The target is a host attachment protein from Bacteroidota, or possibly one domain of it.

Target sequence: MKTTKKLGIWMDHSMAHLMEFTSKHFEIETIESKLNNQEKNTNSAKSENSNFSKEKKQLFDYYKKIGEAIKNYKRVILFGPTDAKIELFNFLSEDTRFLKIKFEIKDTDKMTENQQHSFVKEYFSRA

Starting minibinder sequence: SEEEKQEDLDHLFNNLELAKQLSRMDEAAVAAGIKPSPGSFDRKSMERFLKKFPEVKKEILAQ

Here is the predicted structure of the unmutated complex.
Amino acid sequence: MKTTKKLGIWMDHSMAHLMEFTSKHFEIETIESKLNNQEKNTNSAKSENSNFSKEKKQLFDYYKKIGEAIKNYKRVILFGPTDAKIELFNFLSEDTRFLKIKFEIKDTDKMTENQQHSFVKEYFSRA
Amino acid sequence: SEEEKQEDLDHLFNNLELAKQLSRMDEAAVAAGIKPSPGSFDRKSMERFLKKFPEVKKEILAQ
């Protein structure tokens, strides 16, 4: 009863670092977008439309994976340098499973892992 | 429990205010020339959310 499930997510369109905050420790999970694996292999103008649809499917799968990882948390702070965190919030807003999770969004620059950990710790340590 | 119900309501209102703020930020970014067009924040998904929850939409419009 004394702890609420709290999570910080630093993310962009390529990866999400999930940092669970508890009173005693951090736990970290990384979820990667498959877009990283495809950036090397585009070589034709005719494949642009097919590639665009494939990218949308891969972003959908990426956001769906993040949603499944966070569905049992009560508070989630999304932060990072790109629109990915906003896209994720909009994606999850269509699913009633996530309506009762308190979301916060902070636009930030690129961060080292230590900066990410410090951000999450400071954010949830405010009372 | 009553505490859980109140917390759930608080979270729903928080998320709806966040959605409203994001829509305003998107519009401001387009107006300032930072973004070429609206919709990178998926405004249609936002509108569908508000349509599903008319009581919360009414509260936002009252503000």
């Amino acid at each position: 009863m004394k702890t609420t499930k709290k999570l910080g997510i630093w993310m962009d369109h390529s990866m999400a670092h999930l940092m669970e905050f508890t009173s005693k420790h951090f736990e970290i999970e990384t979820i990667e977008s498959k877009l990283n694996n495809q950036e090397k292999n585009t070589n034709s103008a005719k494949s642009e439309n097919s590639n665009f649809s494939k990218e949308k499917k891969q972003l959908f799968d990426y956001y769906k994976k993040i949603g499944e990882a966070i569905k049992n948390y009560k508070r989630v702070i999304l932060f990072g340098p790109t629109d990915a965190k906003i896209e994720l919030f909009n994606f999850l807003s269509e699913d009633t499973r996530f309506l009762k999770i308190k979301f916060e969004i902070k636009d930030t620059d690129k961060m080292t892992e230590n900066q990410q950990h410090s951000f999450v710790k400071e954010y949830f340590s405010r009372a | 429990s009553e505490e859980e119900k109140q917390e759930d309501l608080d979270h729903l209102f928080n998320n709806l205010e966040l959605a409203k703020q994001l829509s305003r930020m998107d519009e401001a970014a387009v107006a300032a020339g930072i973004k070429p067009s609206p919709g990178s924040f998926d405004r249609k998904s936002m509108e569908r959310f508000l349509k599903k929850f008319p009581e919360v939409k009414k509260e936002i419009l009252a503000q």

Nothing here has been measured: the structures and the effects on binding are all computational predictions.

The first variant, D8L, is predicted to bind far worse than the starting design. Asp8, in the binder's first helix, forms salt bridges with target Lys74 and Lys100, and with leucine there the binder cannot be placed reliably. The likely cost is the loss of a negative charge beside two lysines.

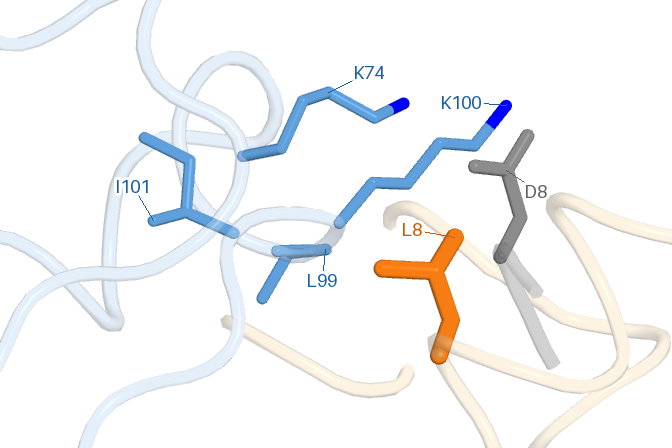
D8L is laid onto the earlier pose, with the old side chain in gray, the new one in orange and target Lys74, Leu99, Lys100 and Ile101 in blue. The close-ups each come from a single predicted structure, whose polar contacts are dashed; the text goes by what most predictions agree on, which may be fewer bonds.

E55K is predicted to be neutral. The pose shifts, but neither glutamate nor lysine at this second-helix position makes a lasting contact with the target, which may be why the charge reversal is tolerated. It is not kept.

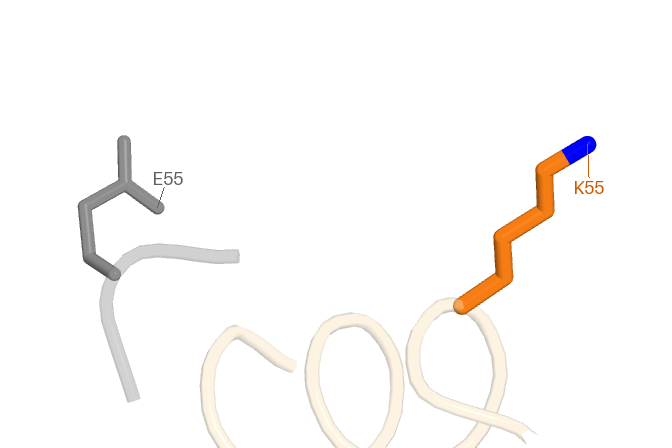
E55K is shown with the old binder laid onto the new pose and no target residue close enough to draw.

With D8F, predicted binding is much weaker. Phenylalanine offers more surface than leucine, yet it too leaves the complex uncertain. Neither hydrophobic side chain seems able to stand in for a carboxylate next to target Lys74 and Lys100.

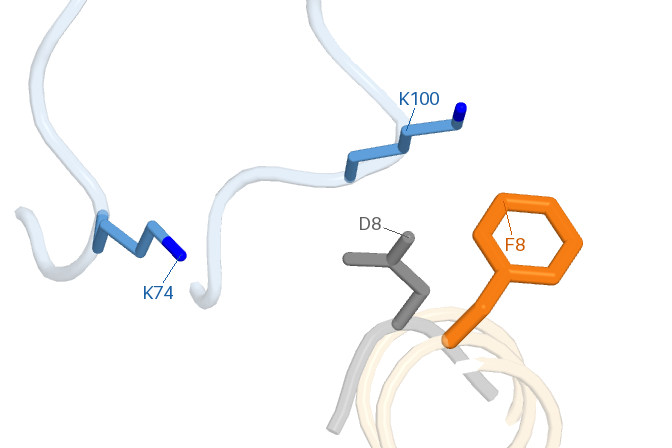
D8F is shown beside target Lys74 and Lys100.

K35A is predicted to impair binding. Binder Lys35 lies in the loop between the helices and has no persistent partner on the target, so the contacts do not explain why the alanine variant lacks a dependable pose.

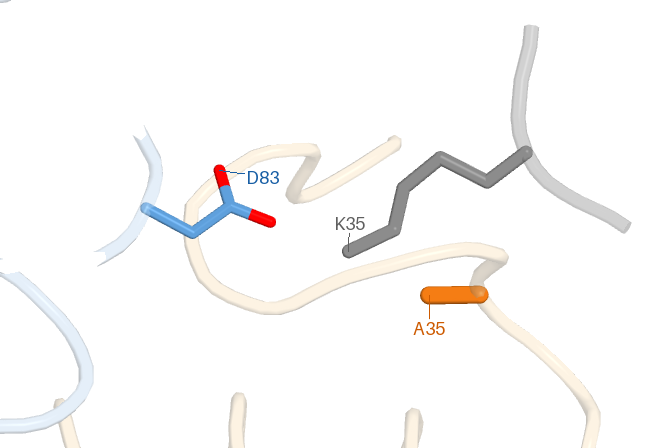
K35A is laid onto the earlier pose, near target Asp83.

F53Y leaves predicted binding about the same. Phe53, in the binder's second helix, rests against target Leu99, whereas the more polar tyrosine holds no steady contact. That bit of packing appears dispensable, but with nothing gained, the starting design stays.

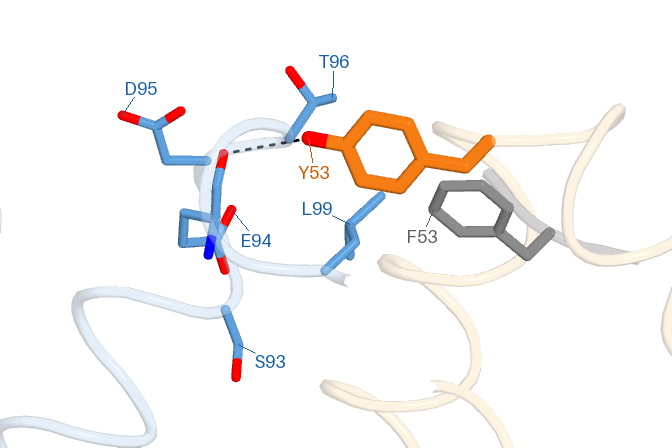
F53Y is shown with the old binder laid onto the new pose, near target Ser93, Glu94, Thr96 and Leu99.

L18Y is predicted to be strongly deleterious. Leu18, on the binder's first helix, sits against a hydrophobic patch formed by target Phe89, Phe103 and Ile105. Tyrosine gives no convincing complex, probably because its long, rigid ring fits poorly where the leucine lay.

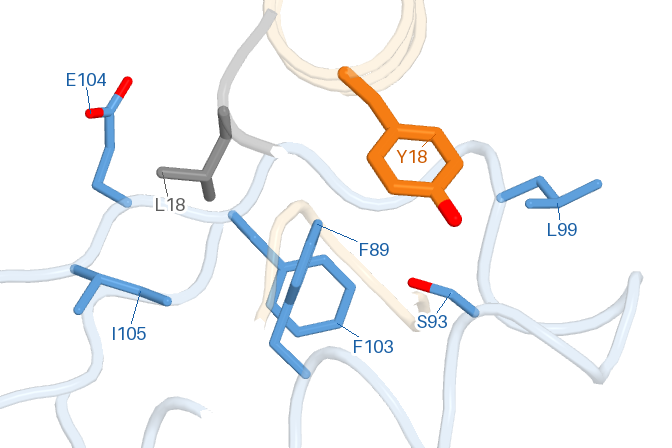
L18Y is laid onto the earlier pose among target Phe89, Leu99, Phe103 and Ile105.

L18I+F53Y is predicted to bind worse, and the binder's placement becomes uncertain. Since F53Y alone is neutral, suspicion falls on Ile18. Isoleucine is as hydrophobic as leucine but branches nearer the backbone, suggesting that the patch around target Phe103 is sensitive to shape.

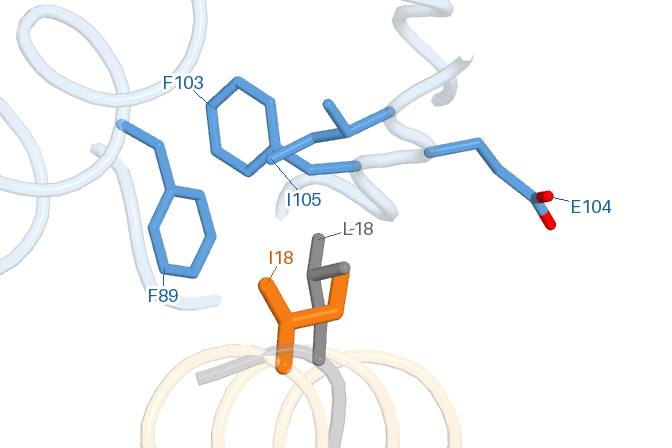
L18I is shown against target Phe89, Phe103 and Ile105.

For H11W, predicted binding is far weaker. Binder His11 lies along target Lys100, Ile101 and Lys102 and hydrogen-bonds to the backbone of Lys100. No reliable pose emerges with tryptophan, whose larger ring may be unable to make that bond in the same space.

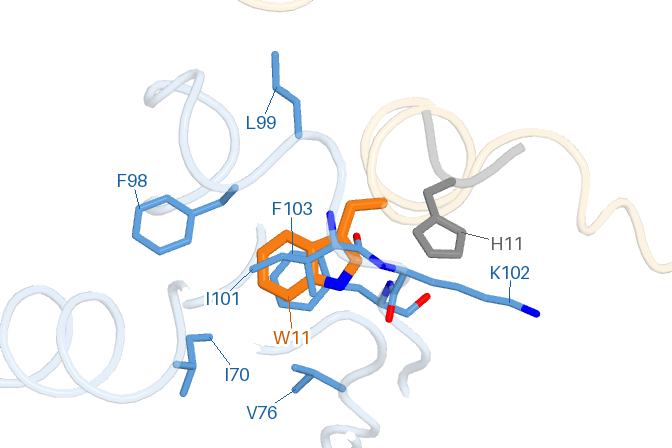
H11W is laid onto the earlier pose, near target Phe98, Leu99, Ile101, Lys102 and Phe103.

D8L+H11N is predicted to be deleterious. It removes the binder's charge beside target Lys74 and Lys100 along with the ring lying against Lys100 to Lys102, and the complex is poorly defined. The penalty is smaller than for D8L alone, a difference the contacts do not explain.

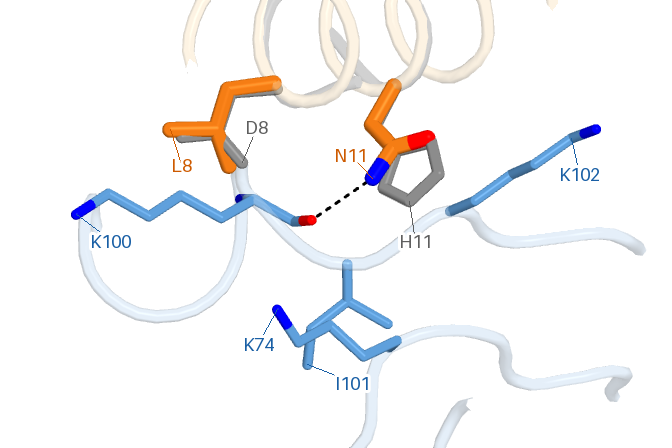
D8L+H11N is shown with target Lys74, Lys100, Ile101 and Lys102.

L22H is predicted to impair binding severely. Binder Leu22 continues the hydrophobic face of the first helix, covering target Ile86 and Phe89. A polar imidazole is presumably a poor partner for those side chains, and the variant finds no settled position.

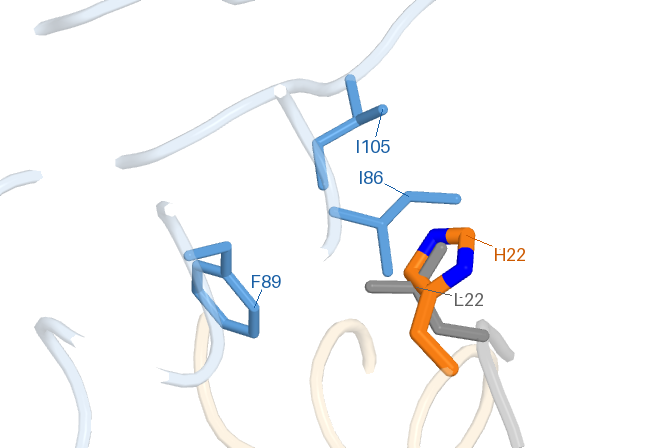
L22H is shown next to target Ile86, Phe89 and Ile105.

N15Q is predicted to bind much worse. Binder Asn15 touches target Phe89 and hydrogen-bonds to the backbone of Leu99, Ile101 and Phe103. Glutamine keeps the amide but yields no trustworthy pose. Backbone partners have little freedom to move, so one extra methylene probably puts the amide out of register.

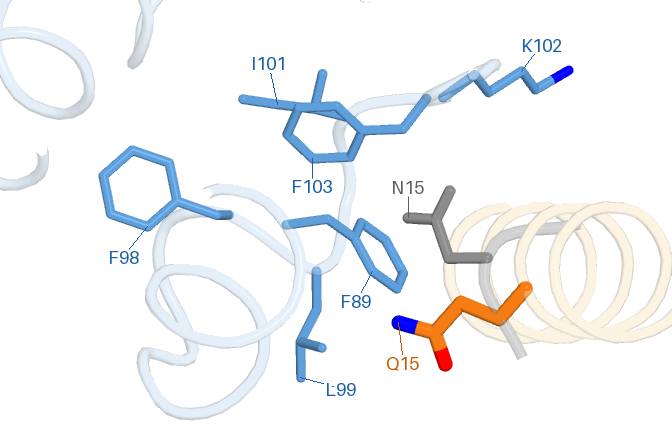
N15Q is shown with target Phe89, Leu99, Ile101 and Phe103.

With H11Q+D42T, predicted binding is far weaker and the docking is uncertain. The binder gives up both the His11 ring by target Lys100 and loop residue Asp42, which leans on target Asn90. The other His11 variants make that position a plausible culprit, but the two effects cannot be separated.

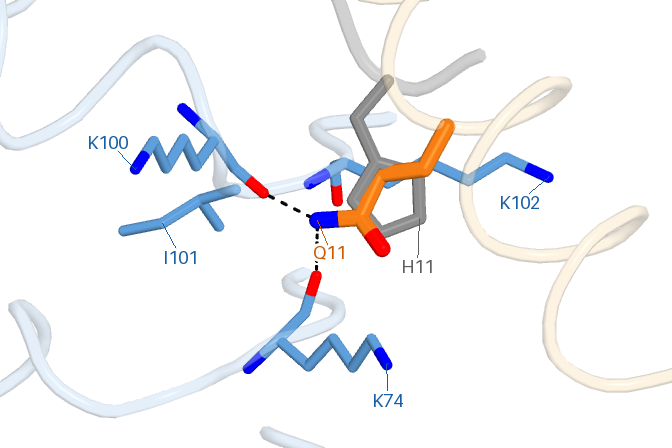
H11Q is shown beside target Lys74, Lys100, Ile101 and Lys102.

N14V+L18W is predicted to be highly deleterious. Binder Asn14 lies against target Lys102 and hydrogen-bonds to the backbone of Phe103, a bond that a valine side chain cannot make. Tryptophan may also crowd the patch that Leu18 occupies. Either could account for the lack of a well-defined complex.

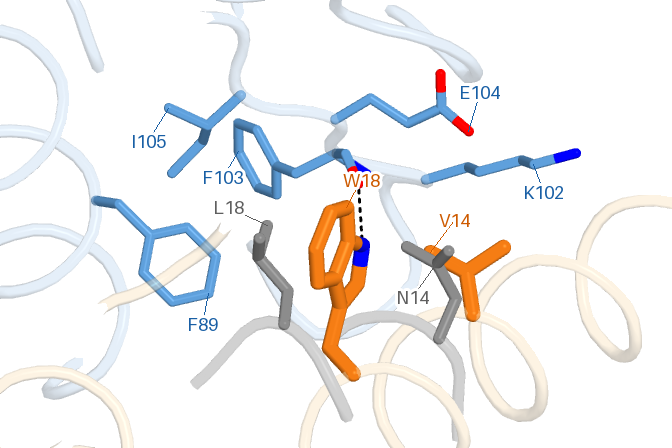
N14V+L18W is shown with target Phe89, Lys102, Phe103 and Ile105.

R48Y+K52A is predicted to improve binding, and it replaces the starting design as the best design so far. In the second helix, the salt bridge from Arg48 to target Glu94 gives way to Tyr48 packing against the same residue. Binder Lys52 only grazes Glu94, and Ala52 just brushes target Thr96 and Leu99. Farther along, binder Val56 now meets target Thr96 and binder Ile60 meets target Lys100, while Asp8 loses its salt bridge to Lys100 and binder Phe41 leaves target Ile86. Replacing two long cationic side chains may let this helix settle closer, though neither substitution can be credited alone.

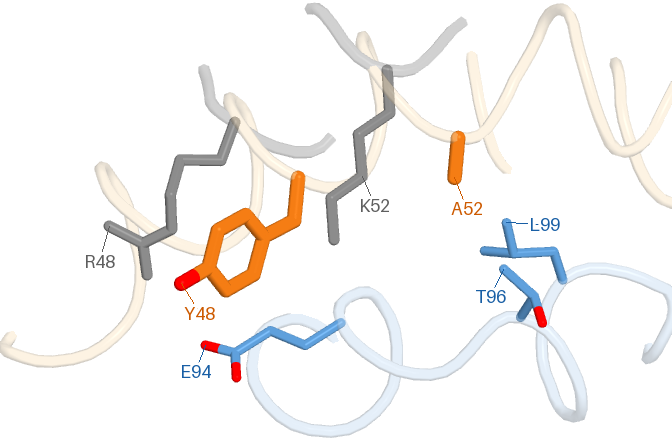
R48Y+K52A is shown facing target Glu94, Thr96 and Leu99.

On this new background, S45N+V56L is predicted to bind worse and is dropped. Binder Ser45 only skims target Asn90 and Glu94, whereas Asn45 packs against Asn90, and binder Leu56 reaches target Leu99 as well as Thr96. The added contacts do not explain the loss, although larger side chains might hinder the seating of the second helix.

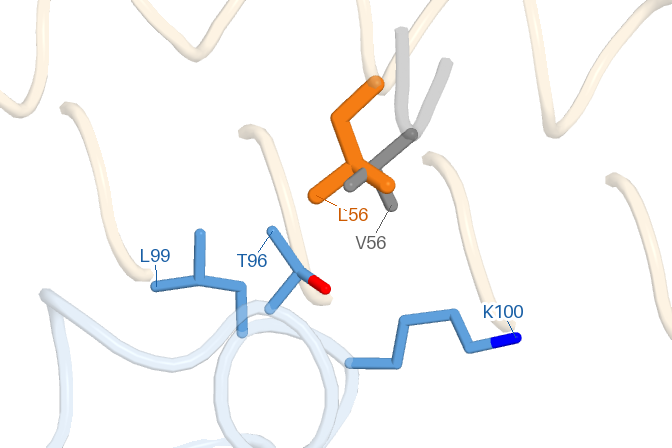
V56L is shown near target Thr96, Leu99 and Lys100.

M25R makes predicted binding far stronger and is carried forward with R48Y+K52A. Met25, in the binder's first helix, has no stable contact, but arginine forms salt bridges with target Asp83 and Asp107 and lies against Ile86. It seems well matched to the site, with an aliphatic stem for the isoleucine and a guanidinium for the two acids. The binder's loop also engages: Ser37 hydrogen-bonds to target Glu87, and the backbones of Gly39 and Ser40 to target Asn90. Binder Asn15 and Ala19 lose their packing against target Phe89.

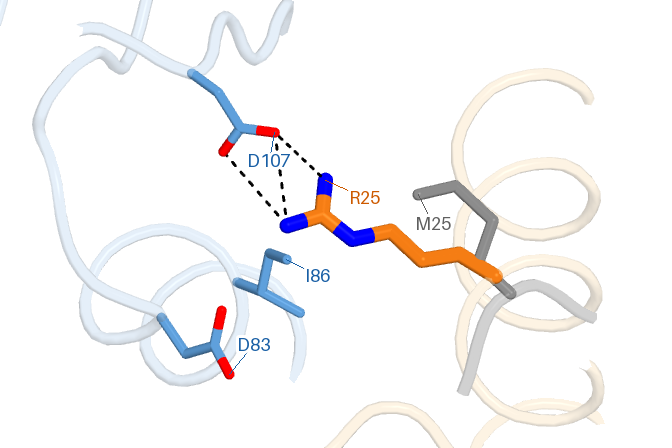
M25R is shown with target Asp83, Ile86 and Asp107.

F41A is predicted to bind far worse than the best design so far. In the binder's loop, Phe41 now rests on target Phe89 and Asn90, and alanine holds on to neither. The backbone hydrogen bonds from Gly39 and Ser40 disappear too, suggesting that the ring anchors the loop. New contacts, from binder Glu4 to target Lys2 and from binder Pro38 to target Phe52 and Glu55, evidently do not compensate.

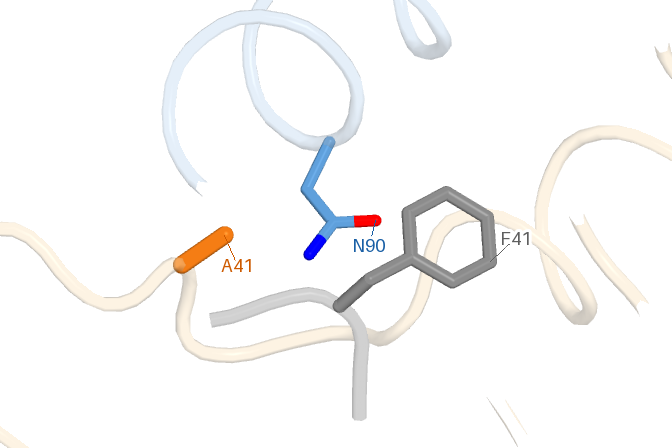
F41A is shown with the old binder laid onto the new pose, beside target Asn90.

H11F+Y48R is predicted to impair binding greatly and is not kept. Binder Phe11 still touches target Lys100 and Lys102, but loses the backbone hydrogen bond and the contacts with Lys74 and Ile101. Binder Arg48 regains its salt bridge to target Glu94 and hydrogen-bonds to Asn90. Elsewhere, binder Arg25 comes off target Ile86, and binder Ser37 loses its bond to target Glu87. Losing histidine is a plausible cause, but the reversion at position 48 may contribute.

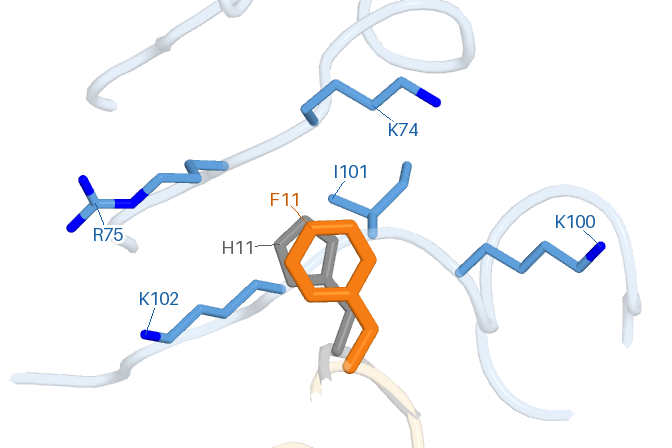
H11F is shown among target Lys74, Lys100, Ile101 and Lys102.

The best design overall carries M25R+R48Y+K52A and is predicted to bind far better than the start, with a confidently modelled interface.

Final sequence: SEEEKQEDLDHLFNNLELAKQLSRRDEAAVAAGIKPSPGSFDRKSMEYFLKAFPEVKKEILAQ

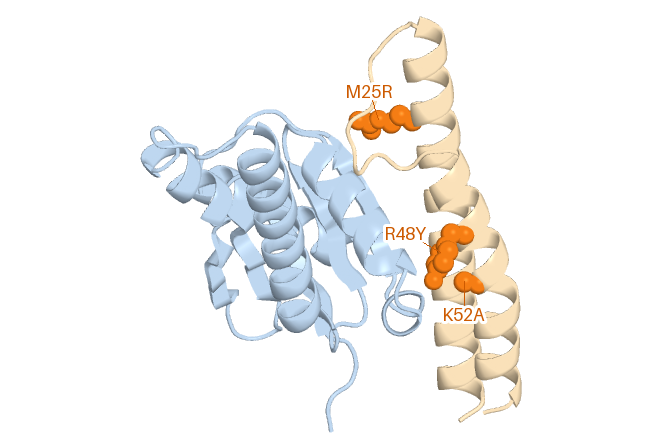
The whole final complex is shown with the target in pale blue, the binder in pale orange and the side chains of M25R+R48Y+K52A as orange spheres.

Against this target, the predictions favor a first helix that combines three kinds of chemistry. Compact polar side chains at binder His11, Asn14 and Asn15 hydrogen-bond to the target backbone between Leu99 and Phe103. Binder Leu18 and Leu22 cover the hydrophobic patch of target Ile86, Phe89, Phe103 and Ile105. Binder Arg25, the clearest single gain, pairs with target Asp83 and Asp107. In the binder's loop, the predictions favor the aromatic Phe41 against target Phe89 and Asn90. In the second helix they favor Tyr48 and Ala52 as a pair, with Phe49, Val56 and Ile60 lying along the target from Ser93 to Lys100.

The predictions disfavor hydrophobic replacements for binder Asp8, even though its salt bridges are absent from the final model, and alanine at Lys35 or Phe41. They also argue against replacing His11, lengthening Asn15, putting an aromatic or beta-branched residue at position 18 or histidine at 22, and enlarging positions 45 and 56 together. Predicted binding is best served by preserving the close-fitting core and adding a complementary charge at its edge.